User: A tyrosine sits amid the lysines and hydrophobic side chains of a helical site on a putative methyltransferase from Candidatus Midichloria mitochondrii. How does this 90-residue minibinder meet it?

Target: MVVFHDHSSSEEQNKIINYLLNGEDMALVSDAGTPLISDPGYGIVNTAIKAGIKVTAIPGPCSAITALTLSGLPTNSFMFIGFLPNTLQSRLKELISVKEIEATLIFFETAKRLLAVLHDFLEVFGNRKMAIGRELTKLYEEVRYGNVVEQINYWQGKALKGEFVLILEGAIKETLSDEEIKKQMTSLLNKMSFKDAISFAKDSLGISKKKAYEIALQIIRD

Starting binder: SLPKIRGYVGFLKDATAEQIDPFIIRDAARDLLEVVRAYDGFTPQDRRDLIADLRETIDNAREAMRENPQYADVYQAIIDLAEQAIARLQ

A model of the two together, with the target as the first chain:
Amino acid sequence: MVVFHDHSSSEEQNKIINYLLNGEDMALVSDAGTPLISDPGYGIVNTAIKAGIKVTAIPGPCSAITALTLSGLPTNSFMFIGFLPNTLQSRLKELISVKEIEATLIFFETAKRLLAVLHDFLEVFGNRKMAIGRELTKLYEEVRYGNVVEQINYWQGKALKGEFVLILEGAIKETLSDEEIKKQMTSLLNKMSFKDAISFAKDSLGISKKKAYEIALQIIRD
Amino acid sequence: SLPKIRGYVGFLKDATAEQIDPFIIRDAARDLLEVVRAYDGFTPQDRRDLIADLRETIDNAREAMRENPQYADVYQAIIDLAEQAIARLQ
């Protein structure tokens, strides 16, 4: 068995590729149900595909998907983030970069870092809904539902061991009502050309060009 | 009122250029004609500006008619209404 990391040398990758090109079959394995945060298999899989080597996968348990299905949060769109950076500054930077993503967010964390990360969630995301799974697919698995504050309160003071999957509600963009859009378009039409107001409504208010014209006509009639 | 008339004319010019639903454009052209006929406070500058925009509306509608022959009757109605509004403004 060969240990493989993202930082594995080009020589080691070429050695593996040469085995495969000579007709040898290889399997990439990791701990069951734990997605790789650094994804050390990506480089070798990408190179194998470019070399015309057949790549296949055997589906197995995935703690991220298991946690997602149990979370009570939307599953139709999600983003896997995995483990966050170790330093506070890098961690906050990454959280800020995903703050506006409307899809459900999936993180991994260790027991040691859980509470610190939850406080960072509160600072960056606010008090969003979330679920936390502990030791999923194992004998003593636990899933806890609640917003970030409720999670902090529940996990604080507990003897924490094992691995955690954090499922966080995505950003909720407030959809402006037709009445709110009409108010804003009325203001725009007093300040700028008709064409500019339509363009603003399309780009900034998130409505279709057709809808913007329909609302503008209502404003004119009023 | 003049702001309402300017609104309709701006709508017609832009909506015909973008080829938005021609039935909506026709209904707006009817509304414009009614308001233009009822208003008597036009300055010469108002007339010139409105006529220029209505002529552009007609040009846009003719182009849209060529590109969408299935809507030719509706675009012709838009043209006819815009021409009647121009006649009132002259």

Reply: That tyrosine is the target's Y213. It touches F11, D14 and A15 on the binder's first helix and I20 in the following loop, while the second helix faces target E214, L217 and R221. All structures and binding effects here are model predictions, so experiments might show something different. Each variant is compared with the baseline, the best design so far.

User: Is K4→Y, in the binder's first helix, enhancing, neutral or detrimental?

Reply: Strongly detrimental to predicted affinity. K4 rests against target I220 and hydrogen-bonds to the backbone of R221. With tyrosine the binder has no reliable placement, perhaps because a rigid ring cannot reproduce lysine's flexible reach.

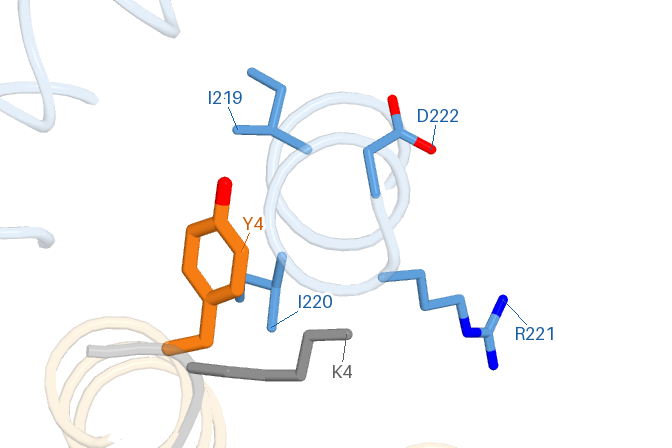
K4→Y overlaid on the earlier pose near target I220 and R221, with the old side chain gray, the new one orange and target residues blue. These views use one predicted model apiece and draw its polar contacts as dashes; the discussion ignores those that don't recur across predictions.

User: Is D14→K, further along that helix, expected to increase affinity?

Reply: No, a decrease is expected. D14 touches target F194 and Y213 and hydrogen-bonds to the K195 backbone. Lysine keeps only F194, and its charge may suit this lysine-rich surface poorly. Binder E18 also trades its salt bridge with target K209 for a hydrogen bond to Y213.

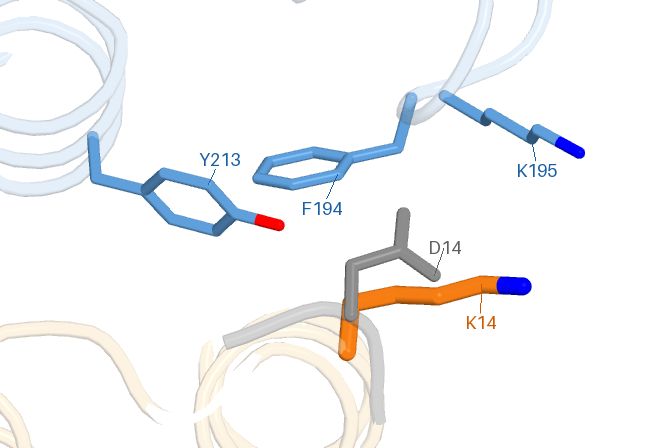
D14→K beside target F194, K195 and Y213.

User: What happens to affinity with Y8→M in the first helix?

Reply: Predicted affinity falls sharply. Y8 lies against target L217 and I220, and the variant's position is uncertain. A slender methionine probably covers that hydrophobic patch less well than a broad ring.

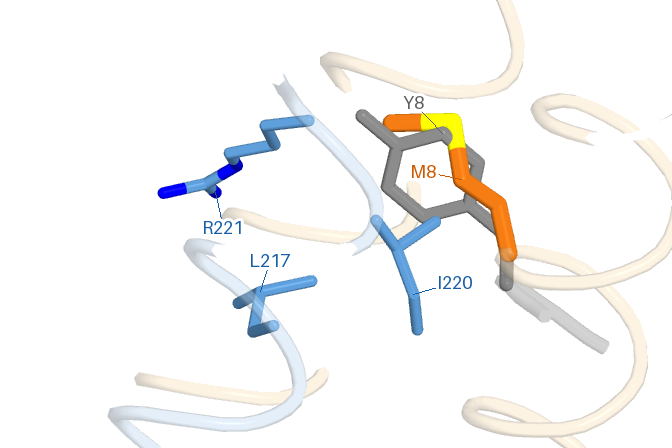
Y8→M beside target L217, I220 and R221.

User: How would you classify A15→S?

Reply: About neutral in the prediction, so alanine stays. Both side chains touch target Y213 from the first helix, and serine is apparently small enough to fit the same space.

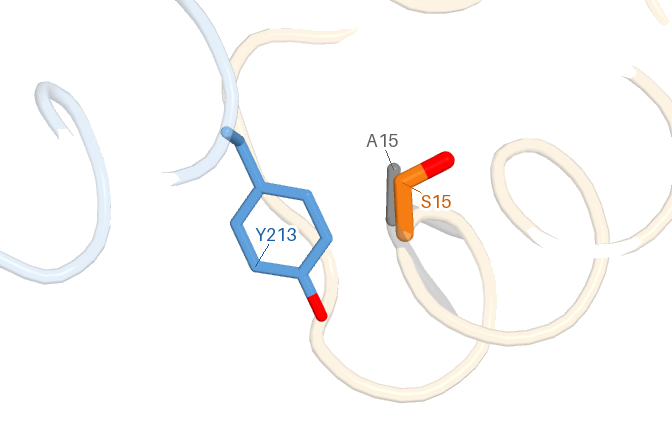
A15→S beside target Y213.

User: Should A15→R, with A28→G and D31→N in the second helix, increase affinity?

Reply: No, a large decrease is expected, with no dependable pose. In the baseline, A15 touches target Y213, A28 touches L217, and D31 forms a salt bridge with R221. Arginine may crowd the interface, glycine may loosen the helix, and asparagine removes a charge, but their effects cannot be separated.

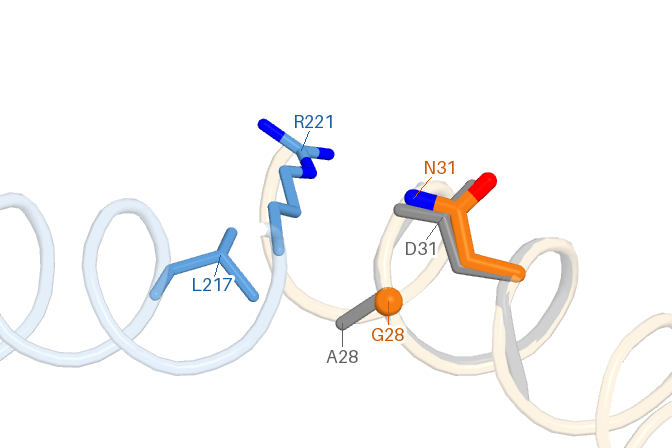
D31→N and A28→G overlaid on the earlier pose near target L217 and R221.

User: What does K4→D do to affinity?

Reply: Computed affinity falls, and the binder cannot be placed with confidence. Aspartate is shorter than the lysine that reaches target I220, and it cannot donate a hydrogen bond to the R221 backbone, which may explain the loss.

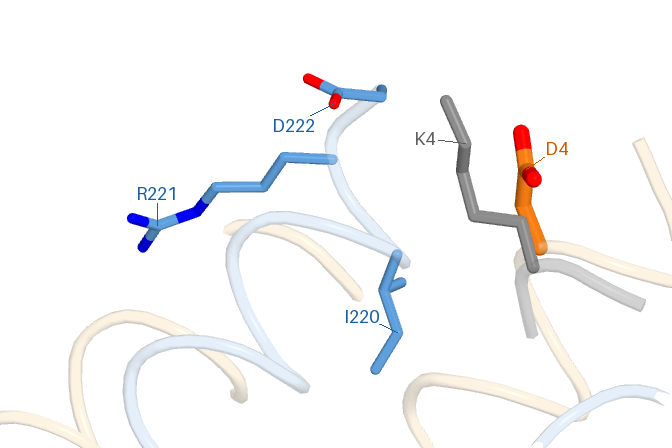
K4→D beside target I220, R221 and D222.

User: Classify D14→N and E18→K in the first helix, together with I20→Y in the loop.

Reply: Detrimental, as modelled, and the pose is unresolved. The mutations alter D14's fit against target F194, K195 and Y213, and I20's against K209 and Y213. They also turn K209's salt-bridge partner positive. Repulsion is plausible, though no single mutation can be blamed.

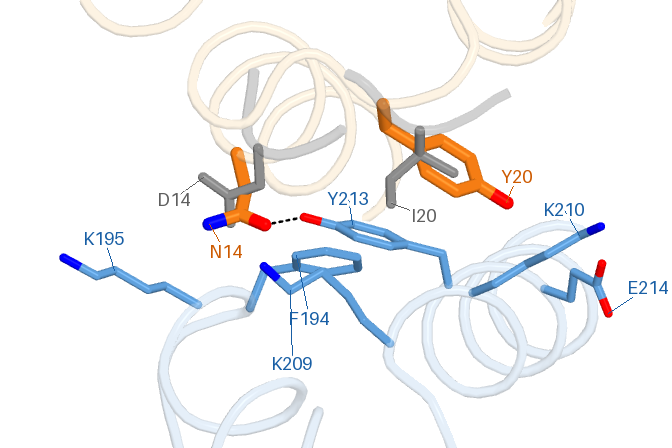
D14→N and I20→Y near target F194, K195, K209 and Y213.

User: Is D14→Q expected to strengthen binding?

Reply: Yes, an increase is expected, and this becomes the baseline. Glutamine keeps target F194 and Y213 and lies against K195, replacing the hydrogen bond to its backbone. A longer, neutral side chain may fit better here. Binder E18 switches from the K209 salt bridge to a Y213 hydrogen bond, but it does so with D14→K too, so that alone cannot explain the gain.

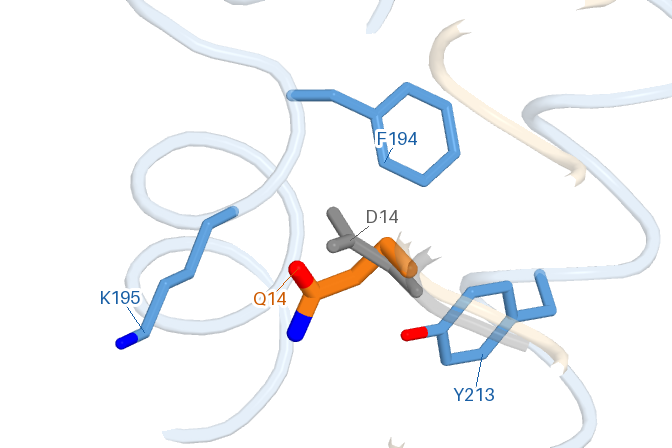
D14→Q beside target F194, K195 and Y213.

User: What happens with Q14→I, I20→M and, in the second helix, I24→L?

Reply: Predicted affinity drops steeply. I14 loses target K195, M20 adds K210, and L24 leaves E214 for Y213 and L217. Binder E18 reverts to its K209 salt bridge. Much of the packing survives, so the contacts do not explain a loss this large.

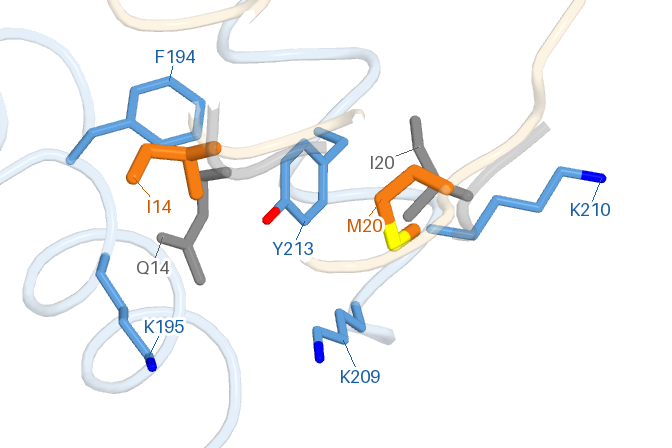
Q14→I and I20→M near target F194, K195, K209, K210 and Y213.

User: How does Y8→M rate with Q14 in place?

Reply: Again strongly detrimental in the prediction, with no trustworthy pose. Here Y8 covers target L217, I220 and R221, and the glutamine does not appear to make up for losing that ring.

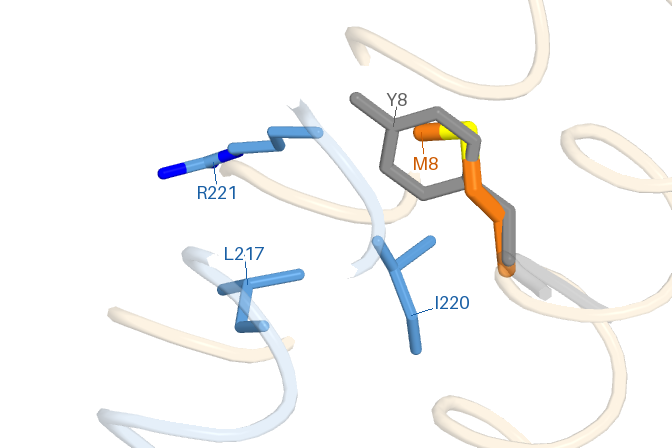
Y8→M in the Q14 design, beside target L217, I220 and R221.

User: Is K4→Y expected to raise affinity on this baseline?

Reply: No, a large decrease is expected, and placement is again uncertain. In this baseline K4 makes only its hydrogen bond to the backbone of target R221, suggesting that the bond matters even without packing against I220.

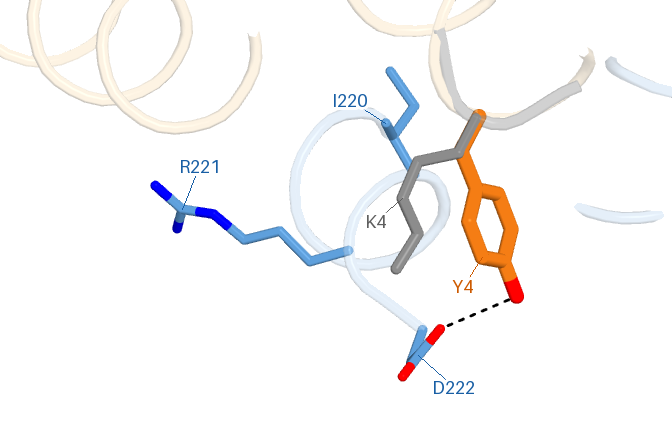
K4→Y in the Q14 design, beside target I220, R221 and D222.

User: What happens when I24→M is introduced?

Reply: Modelled affinity rises, and M24 joins Q14 in the baseline. Isoleucine touches only target E214, whereas methionine also reaches K210, Y213 and L217, probably because its long, unbranched chain can follow the surface. Binder E18 regains its salt bridge with target K209, and binder D21 settles against K210.

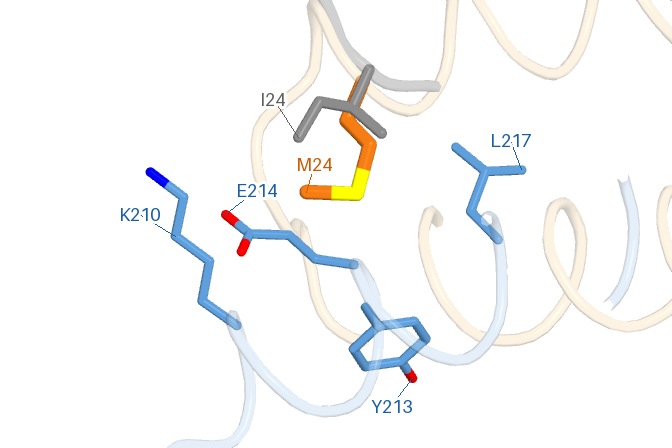
I24→M beside target K210, Y213, E214 and L217.

User: Is D21→Y, in the loop, enhancing, neutral or detrimental?

Reply: The prediction is detrimental. Tyrosine gives up the salt bridge with target K210, though it touches K210 and Y213 and makes hydrogen bonds involving backbone atoms with K210 and E123. Binder P22, F23 and Q70 pick up target E123, L92 and A116, respectively, while K4 loses packing against I220, as do E18 and I20 against K209. The binder seems to shift at the expense of its original fit.

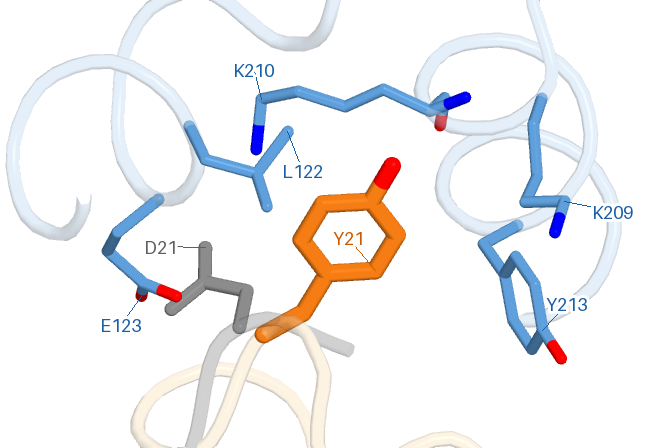
D21→Y near target E123, K209, K210 and Y213, with the old binder overlaid on the new pose.

User: Should G10→L and E18→D in the first helix, plus D31→E in the second, increase affinity?

Reply: Yes, an increase is expected, and all three carry forward. D18 keeps the salt bridge with target K209 and the hydrogen bond to Y213, and now also packs against that ring. E31 preserves the R221 salt bridge, and packing against R221 passes from binder Y8 to K4. L10, like glycine, only grazes target F194, though it may steady the helix. Which mutation supplies the gain is unknown.

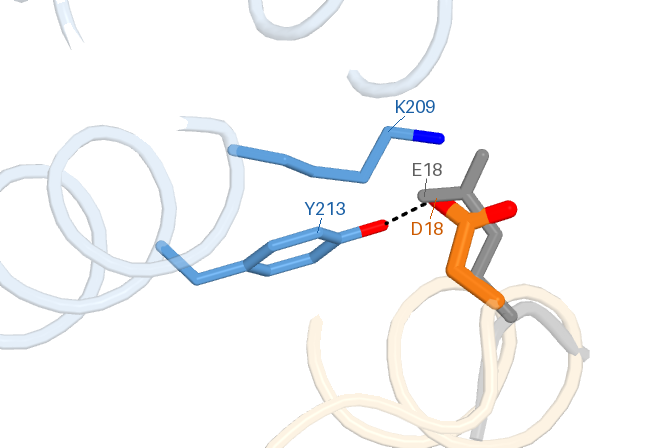
E18→D beside target K209 and Y213.

User: What does A15→E do to affinity?

Reply: Computed affinity falls greatly, leaving no credible pose. A15 sits against target Y213, and since serine is tolerated there, glutamate is probably too large or too charged for the space.

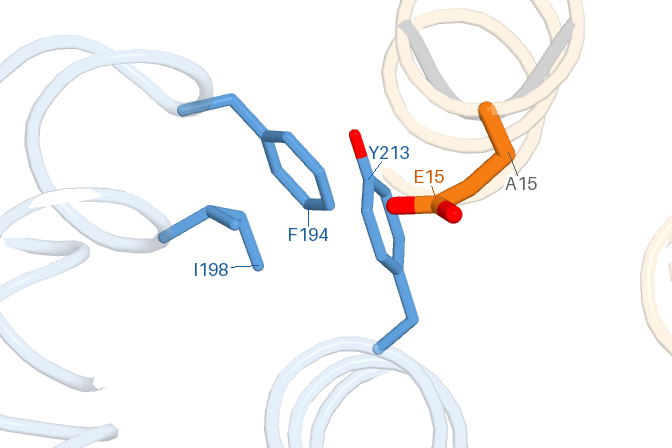
A15→E overlaid on the earlier pose near target F194, I198 and Y213.

User: Classify K4→R, F11→I and M24→F together.

Reply: Detrimental to predicted binding. R4 keeps target I220 but loses R221, including the backbone hydrogen bond. I11, in the first helix, retains F194, L217 and I220 but exchanges Y213 for A216. F24 loses K210, and binder A28 parts from L217. Any of these losses could contribute.

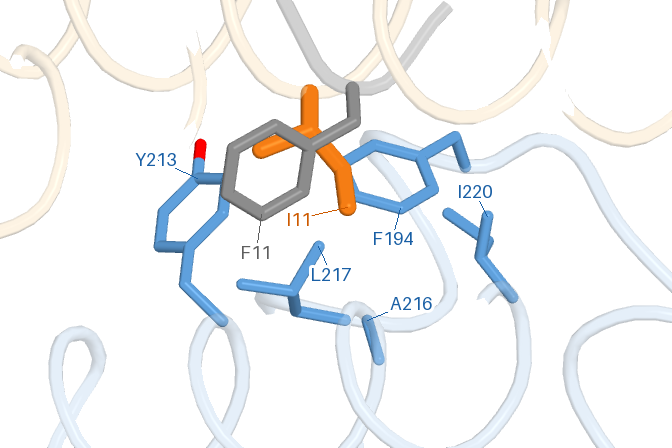
F11→I among target F194, Y213, A216, L217 and I220.

User: Is F11→I with M24→Q and E31→P expected to increase affinity?

Reply: No, a large decrease is expected, and the binder's position is unclear. The variant removes the ring that meets target F194 and Y213, puts a polar group near L217, and replaces R221's salt-bridge partner with proline, which tends to disrupt helices. Their separate shares cannot be judged.

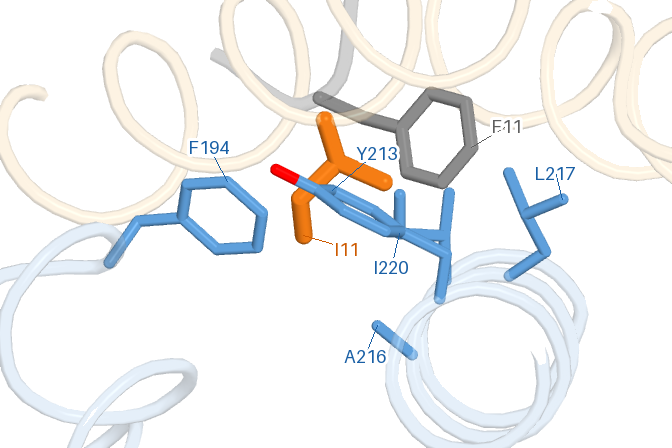
F11→I near target F194, Y213, A216, L217 and I220.

User: Which design comes out best overall?

Reply: The one carrying G10→L, D14→Q, E18→D, I24→M and D31→E. It is predicted to bind far better than the start, and its interface is modelled with confidence.

Final binder: SLPKIRGYVLFLKQATADQIDPFMIRDAARELLEVVRAYDGFTPQDRRDLIADLRETIDNAREAMRENPQYADVYQAIIDLAEQAIARLQ

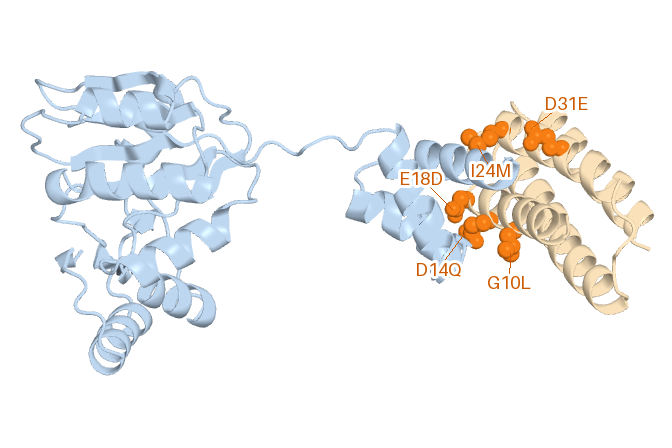
The final complex, with the target pale blue, the binder pale orange and side chains that differ from the start as orange spheres.

User: What does this target want from a binder?

Reply: The predictions favor a hydrophobic center bordered by acidic side chains. Binder Y8 and F11 lay aromatic rings over target L217 and I220, with F11 also reaching F194 and Y213. The evidence is firmer for Y8, since F11 changes only alongside other mutations. Around target Y213, they favor a neutral glutamine at binder position 14, a small residue at 15 and a flexible methionine at 24, with I20 and A28 adding nearby packing.

At the border, binder D18, D21 and E31 pair with target K209, K210 and R221, respectively, while K4 hydrogen-bonds to the R221 backbone. The predictions argue against tyrosine or aspartate at binder position 4, methionine at 8, lysine at 14, large charged side chains at 15, and trading the salt bridge at 21 for an aromatic ring.